The target is an acyl-CoA thioesterase from Verrucomicrobiales.

Target sequence: MFFDTDCGGVVHNLAYLRMIETCRTRLAALMGMDLRGMSGTQVFPVVTRTEIDYKRPAKLGDWLVIRGRLDELARARFWCAFEMVRESDGTTLVTARQALALVAMPEGKPLRLPAEWAEKWG

Starting binder sequence: QKKRRFKVVALYKDDDGDVYIIVAEVQAKSEEEAEKAISILESYLKKRNKKLRAFLEELSESEGGTYEFELFIGLSNGTLLYIVRV

None of these binders was made or assayed; all structures and outcomes are predictions.

## Step 1: E33K and L81Y

E33K replaced a residue of the binder's helix that grazed target W63, and L81Y a strand 5 leucine lying against target R67. The variant ranked about level with the starting design, which remained the current lead. K33 made no lasting contact, while Y81 still rested on target R67, suggesting that either side chain could cover the arginine's aliphatic stem.

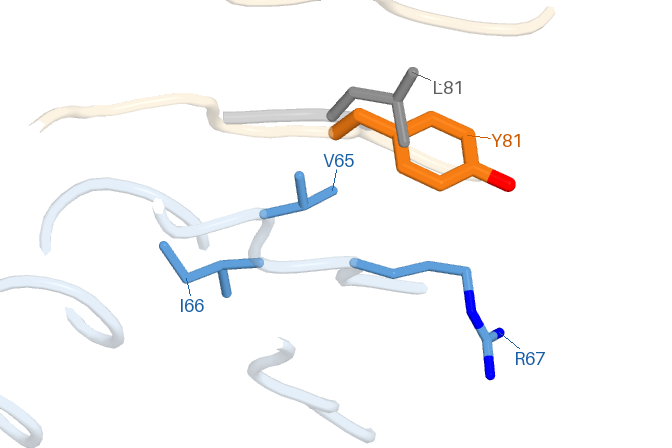
L81Y, with the old side chain in gray, the new one in orange, and target V65, I66 and R67 in blue. Each close-up shows one of several predicted models, with close polar atoms joined by dashes; the description keeps to bonds found in a majority of the models.

## Step 2: A37I and R85I

A37I and R85I changed two residues touching target W63; R85 also lay against target G61 and hydrogen-bonded to its backbone. Computed binding went down, and both were dropped. The binder could no longer be placed reliably, so crowding at the tryptophan and loss of the hydrogen bond were only possible explanations.

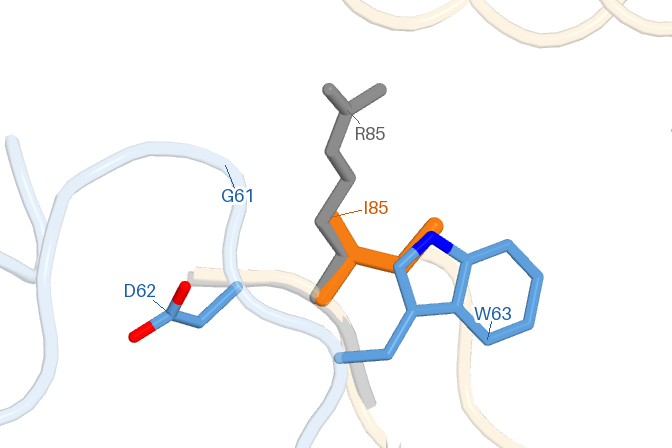
R85I beside target G61, D62 and W63.

## Step 3: I40V and T66E

I40V shortened a helix side chain in contact with target W63 and E87, while T66E charged a loop position with no regular partner. This design ranked higher and became the current lead. Neither new residue held a steady contact, but binder L59 reached target W63 and binder R53 hydrogen-bonded to the backbone of target E87. Binder E57 also came near that glutamate's like charge. The gain may have reflected a shift in how the binder sat.

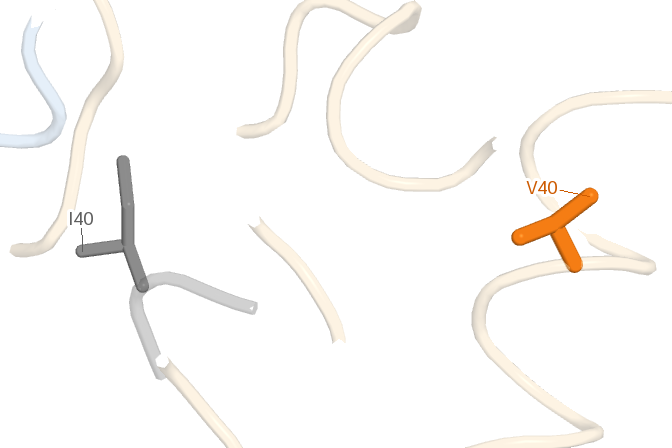
I40V, with the old binder laid onto the new pose and no target residue close enough to draw.

## Step 4: T79V and L80V

T79V and L80V both altered strand 5. T79 only skimmed the target, whereas L80 nestled among target C23, R26, L27 and L30 and paired its backbone with target G68. The variant was expected to be a far weaker binder and was discarded. No dependable pose emerged; valine was perhaps too short to fill the leucine's largely hydrophobic pocket.

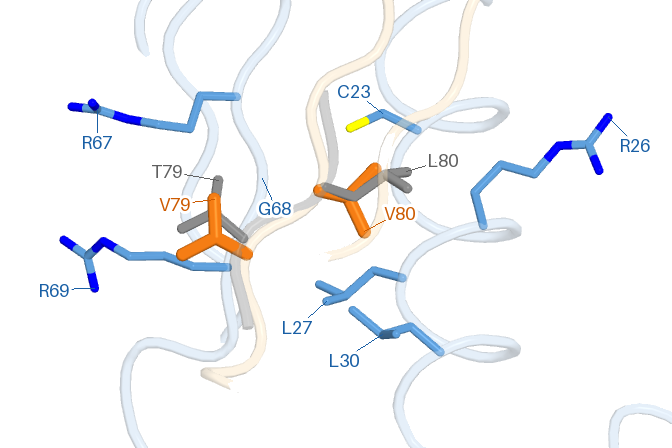
L80V and T79V with target C23, R26, L27, L30 and R67 to R69.

## Step 5: G64A, F69V and Y82W

The replacements were G64A, F69V and Y82W. G64 had brushed target W63 and F69 had leaned on it, while Y82 sat against target M19, T22, C23 and I66. Computed binding went up, and all three were carried forward.

W82 kept its contacts with target M19, T22 and I66, including the backbone hydrogen bond to I66. V69 still touched target W63, now joined by binder K36, A37 and V40. Target R26 lost both a salt bridge to binder E25 and a repulsive neighbor in binder R5. The broader indole may have covered its hydrophobic patch better, and the smaller valine may have let the helix approach, but neither effect was isolated.

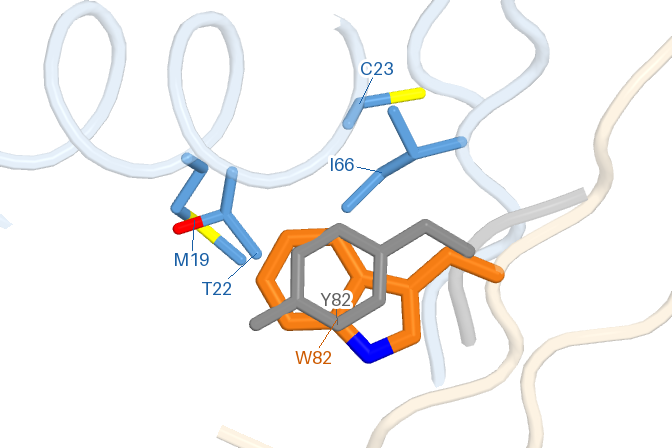
Y82W with target M19, T22, C23 and I66.

## Step 6: F72V, L80P and W82Y

F72V removed a ring lying on target T22 and R26, L80P replaced the pocket leucine, and W82Y restored tyrosine beside target M19, T22 and I66. The result ranked far lower and was set aside. Its placement was uncertain. Proline lacks an amide hydrogen and could have disrupted pairing with target G68, though the smaller side chains at binder positions 72 and 82 may also have contributed.

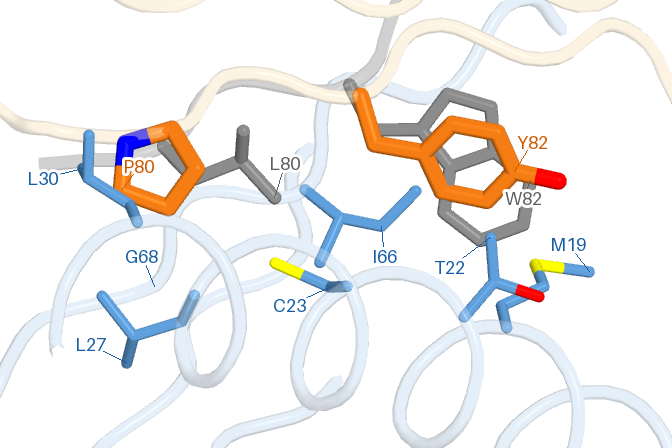
L80P and W82Y with target M19, T22, C23, L27, L30, I66 and G68.

## Step 7: A37Y, R48E and L80D

A37Y enlarged an alanine against target W63, R48E reversed a charge at the fringe of target E83 and V85, and L80D put an acid in place of the pocket leucine. Computed binding fell steeply, so the current lead stood. There was no trustworthy pose, but burying a carboxylate would probably have been costly, and the tyrosine may have been too bulky.

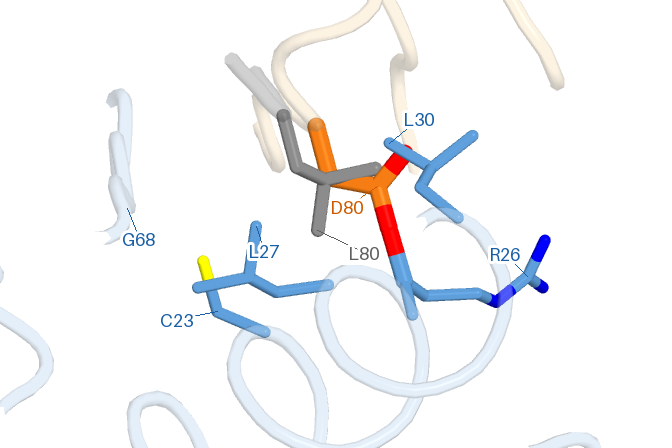
L80D with target C23, R26, L27, L30 and G68.

## Step 8: E66W and V86Q

E66W replaced a glutamate that by now formed a salt bridge with target R18. V86Q changed the binder's terminal valine, which touched target V11, M19, D62 and L64. This variant was expected to be a weaker binder and was not kept.

W66 lay on target M1. Q86 stayed backbone-paired with target D62 and contacted target F2, F3, L60 and L64, while binder R85 lost its hold on target G61. A longer, polar side chain may have unsettled the strand's end, and the lost salt bridge could have added to the cost.

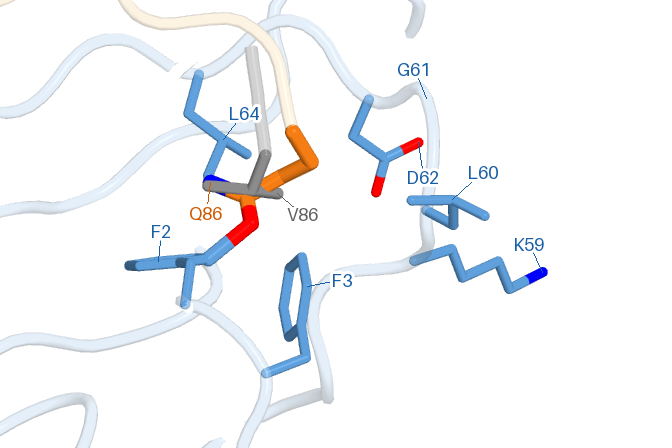
V86Q with target F2, F3, K59 to D62 and L64.

## Step 9: K36L, G74P and L80Q

K36L changed a lysine on target W63, G74P a strand 4 glycine just reaching target L30, and L80Q the pocket leucine. The design ranked far below the current lead and was dropped. It had no well-defined binding mode. A polar amide in the pocket and a proline within a strand were both plausible causes.

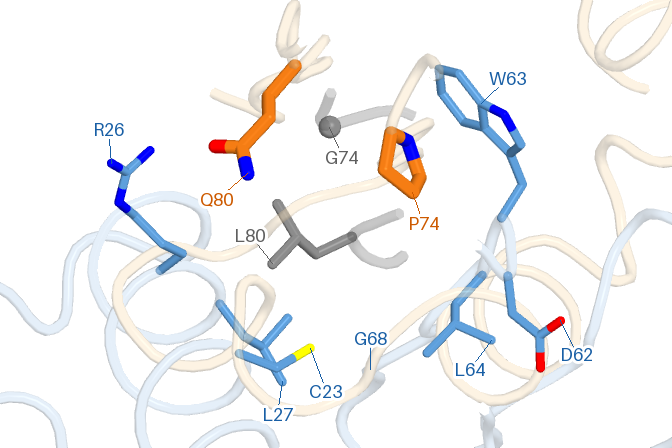
L80Q and G74P, with the variant laid onto the earlier design's pose, and target C23, R26, L27, D62 to L64 and G68.

## Step 10: K36L, E66N and F72L

K36L was next combined with E66N and F72L. The old residues had contacted, respectively, target W63, target R18, and target T22 and R26. Computed binding went down sharply, and none was retained.

L36 still covered target W63, but N66 lost the salt bridge, and L72 kept target R26 while losing T22. Binder S43 and K47 gained hydrogen bonds to target E87, evidently without compensating. Leucine may have been a poor substitute for a flat ring spanning the target helix.

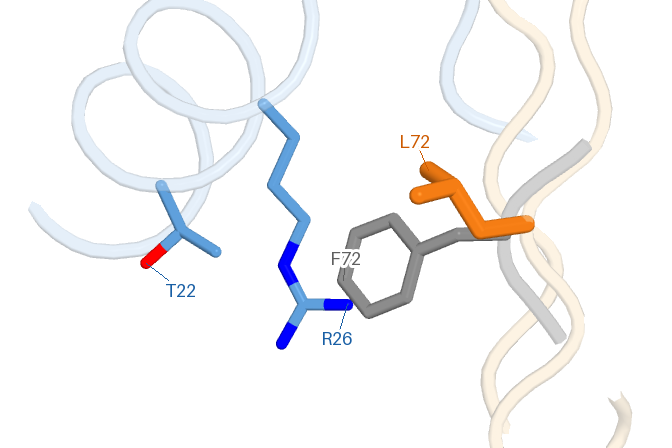
F72L with target T22 and R26.

## Step 11: E66K and L80R

E66K reversed the charge paired with target R18, and L80R replaced the leucine among target C23, R26, L27 and L30. A much weaker binder was expected, leaving the current lead unchanged. The complex could not be modelled with confidence. Each new positive charge would have faced a target arginine, and R80 probably suited the greasy pocket poorly.

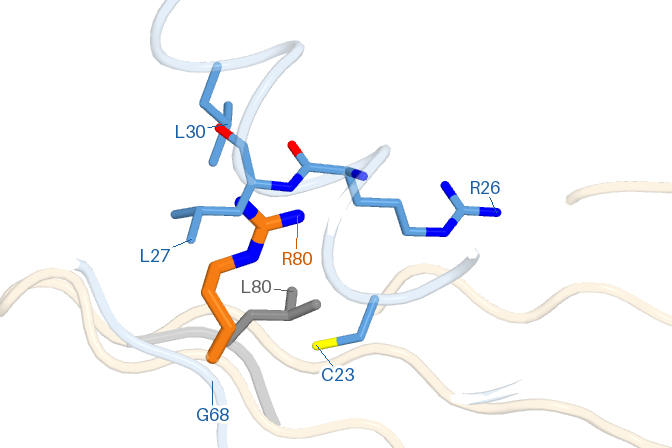
L80R with target C23, R26, L27, L30 and G68.

## Step 12: R48I, F72L and G74S

F72L again removed the ring from target T22 and R26, this time with R48I and G74S. R48 had grazed target E83 and V85, and G74 target L30. The variant ranked far lower and was discarded. I48 and S74 held no steady contacts, L72 scarcely reached target R26, and binder Y44 left target V85. A second large loss involving F72L pointed toward the ring, without isolating it.

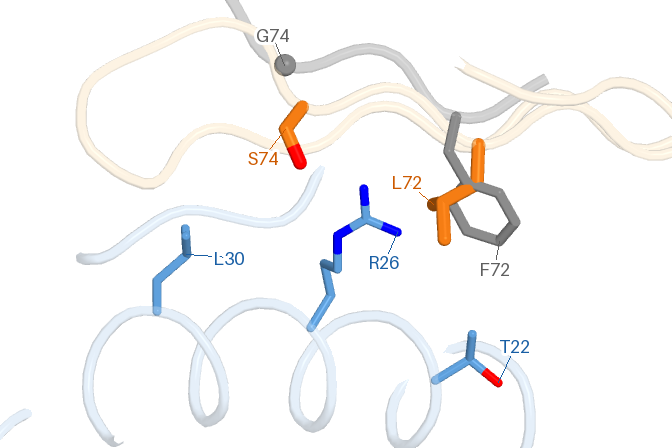
F72L and G74S with target T22, R26 and L30.

## Step 13: R4K and N77D

R4K in strand 1 and N77D in a loop changed residues with no consistent target contact. The design was expected to be a stronger binder and became the current lead. Neither new residue engaged the target. Binder K47 gained a hydrogen bond to the backbone of target E87, but that had also appeared in losing variants, so the contacts did not explain the gain.

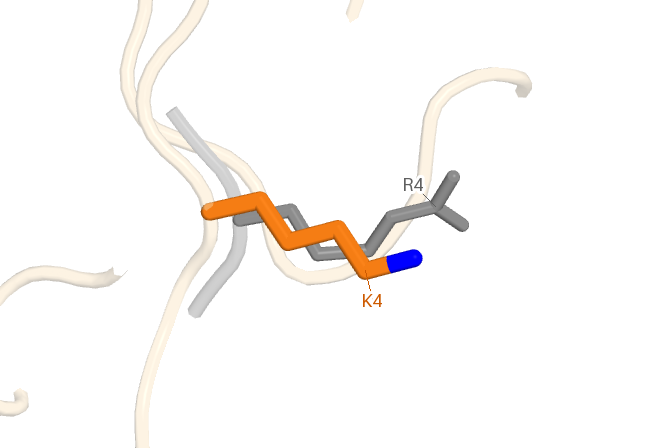
R4K, with no target residue near enough to draw.

## Step 14: L80F, L81V and R85L

L80F enlarged the pocket leucine, L81V shortened the side chain on target R67, and L85 arose from R85L, replacing the arginine against target G61 and W63. Computed binding dropped a long way, and the set was rejected.

F80 kept its backbone pairing and target C23 and L27, but exchanged target R26 and L30 for target R67, G68 and F82. V81 lost target R67, L85 lacked the hydrogen bond to target G61, and binder F72 slid off target T22. The larger ring may have displaced the binder's sheet, although any of these losses could have mattered.

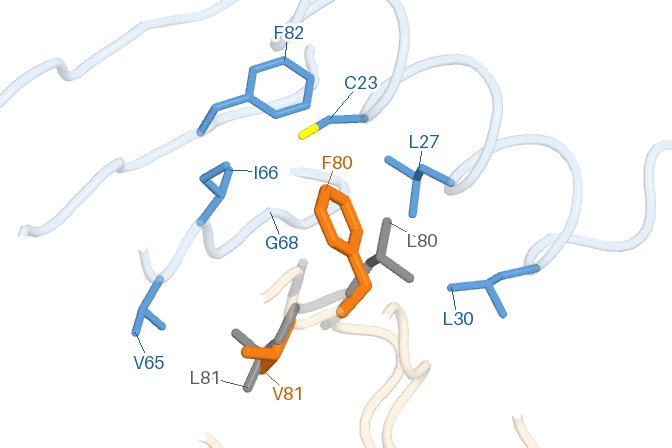
L80F and L81V with target C23, L27, L30, V65, I66, G68 and F82.

## Step 15: L59I, S60D and S62V

L59I, S60D and S62V altered strand 3, at positions without stable target contacts in the current lead. The variant ranked higher, and all three were carried forward. The new residues found no steady partners either, so the interface offered no explanation. Isoleucine and valine favor β-strands and might have steadied the binder's own fold.

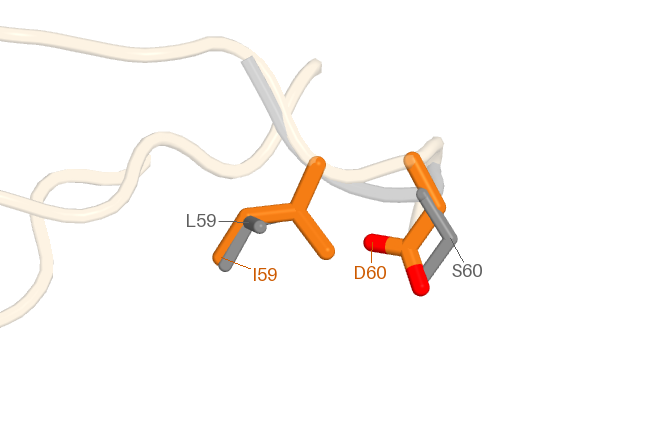
L59I and S60D, with no target residue within drawing range.

## Step 16: I83Y and V84I

I83Y replaced an isoleucine on target W63, and V84I lengthened a valine whose backbone paired with target L64. The design was expected to be a far weaker binder and was dropped. Y83 touched target W63 and V65, and I84 kept its pairing while meeting target M19, L64 and I66; binder Y44 lost target V85. These contacts did not readily explain so large a fall, though added bulk may have strained a close fit.

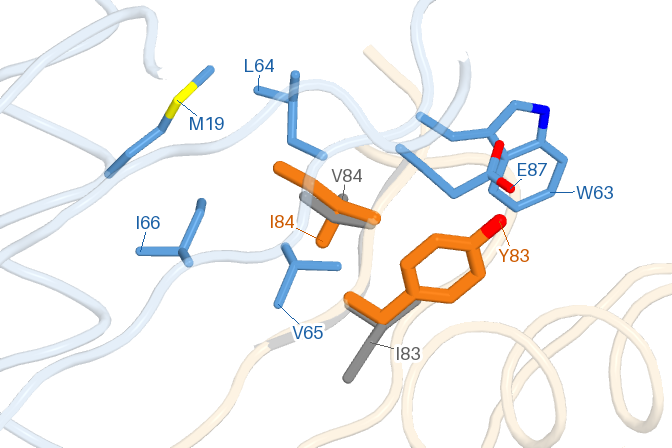
V84I and I83Y with target M19, W63 to I66 and E87.

## Step 17: K47R and E66D

K47R changed a helix lysine lightly touching target E87 and G90. E66D shortened the glutamate that rested on target F2 and paired with target R18. Computed binding hardly moved, so the current lead stayed. R47 hydrogen-bonded to the backbone of target E87, while D66 only brushed target M1. Either the salt bridge was worth little or the new bond offset its loss.

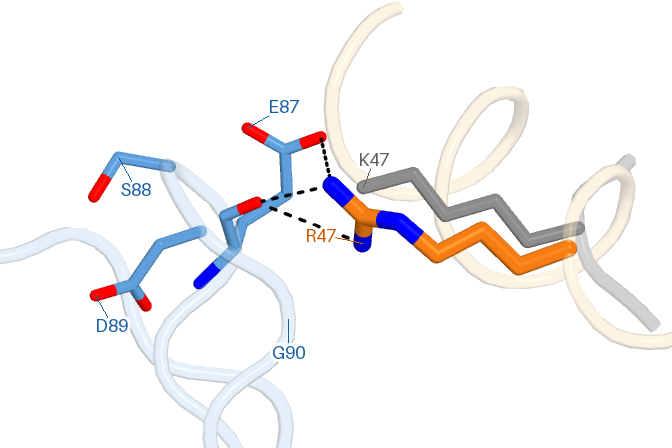
K47R with target E87, S88, D89 and G90.

## Step 18: K36F, L80H and L81E

K36F, L80H and L81E replaced the lysine on target W63, the pocket leucine and the leucine on target R67. The variant ranked far lower and was not adopted. No reliable pose was found. Histidine was probably too polar or ill-shaped for the pocket, whatever attraction E81 might have offered target R67.

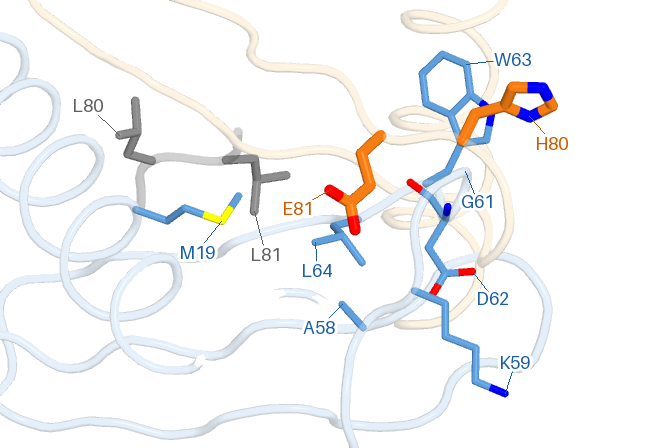
L80H and L81E, with the variant laid onto the earlier design's pose, and target M19, A58, K59 and G61 to L64.

## The final design

The design from step 15 was best overall. It carried R4K, I40V, L59I, S60D, S62V, G64A, T66E, F69V, N77D and Y82W, ranked far higher than the start and had a confidently predicted interface.

Final binder sequence: QKKKRFKVVALYKDDDGDVYIIVAEVQAKSEEEAEKAISVLESYLKKRNKKLRAFLEEIDEVEAGEYEVELFIGLSDGTLLWIVRV

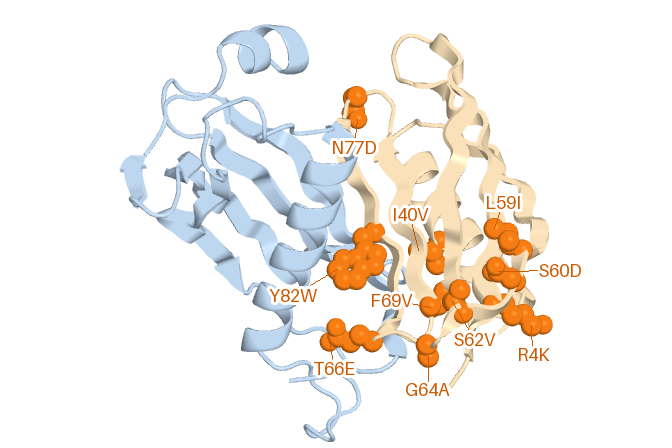
The final complex, with the target pale blue, the binder pale orange and side chains that differ from the start as orange spheres.

## What this target wants

The predictions favored a binder strand running along the target's sheet, with the backbones of binder residues 80, 82, 84 and 86 bonded to target G68, I66, L64 and G61/D62. Leucine suited position 80: every variant with a smaller, aromatic, polar, charged or proline residue there ranked far lower, though always alongside other replacements. Also favored were a large aromatic at 82 over target M19, T22 and I66, phenylalanine at 72 across target T22 and R26, arginine at 85 for the backbone of target G61, and compact hydrophobic residues at 83, 84 and 86.

Target W63 was best surrounded by small binder residues at 37, 40 and 69, together with K36, I83 and R85. Binder E66 complemented target R18, although the need for that salt bridge was uncertain. The predictions argued against adding bulk around target W63, trimming binder F72, or putting polar side chains into hydrophobic sites, and they showed that gains could also come from positions outside the interface.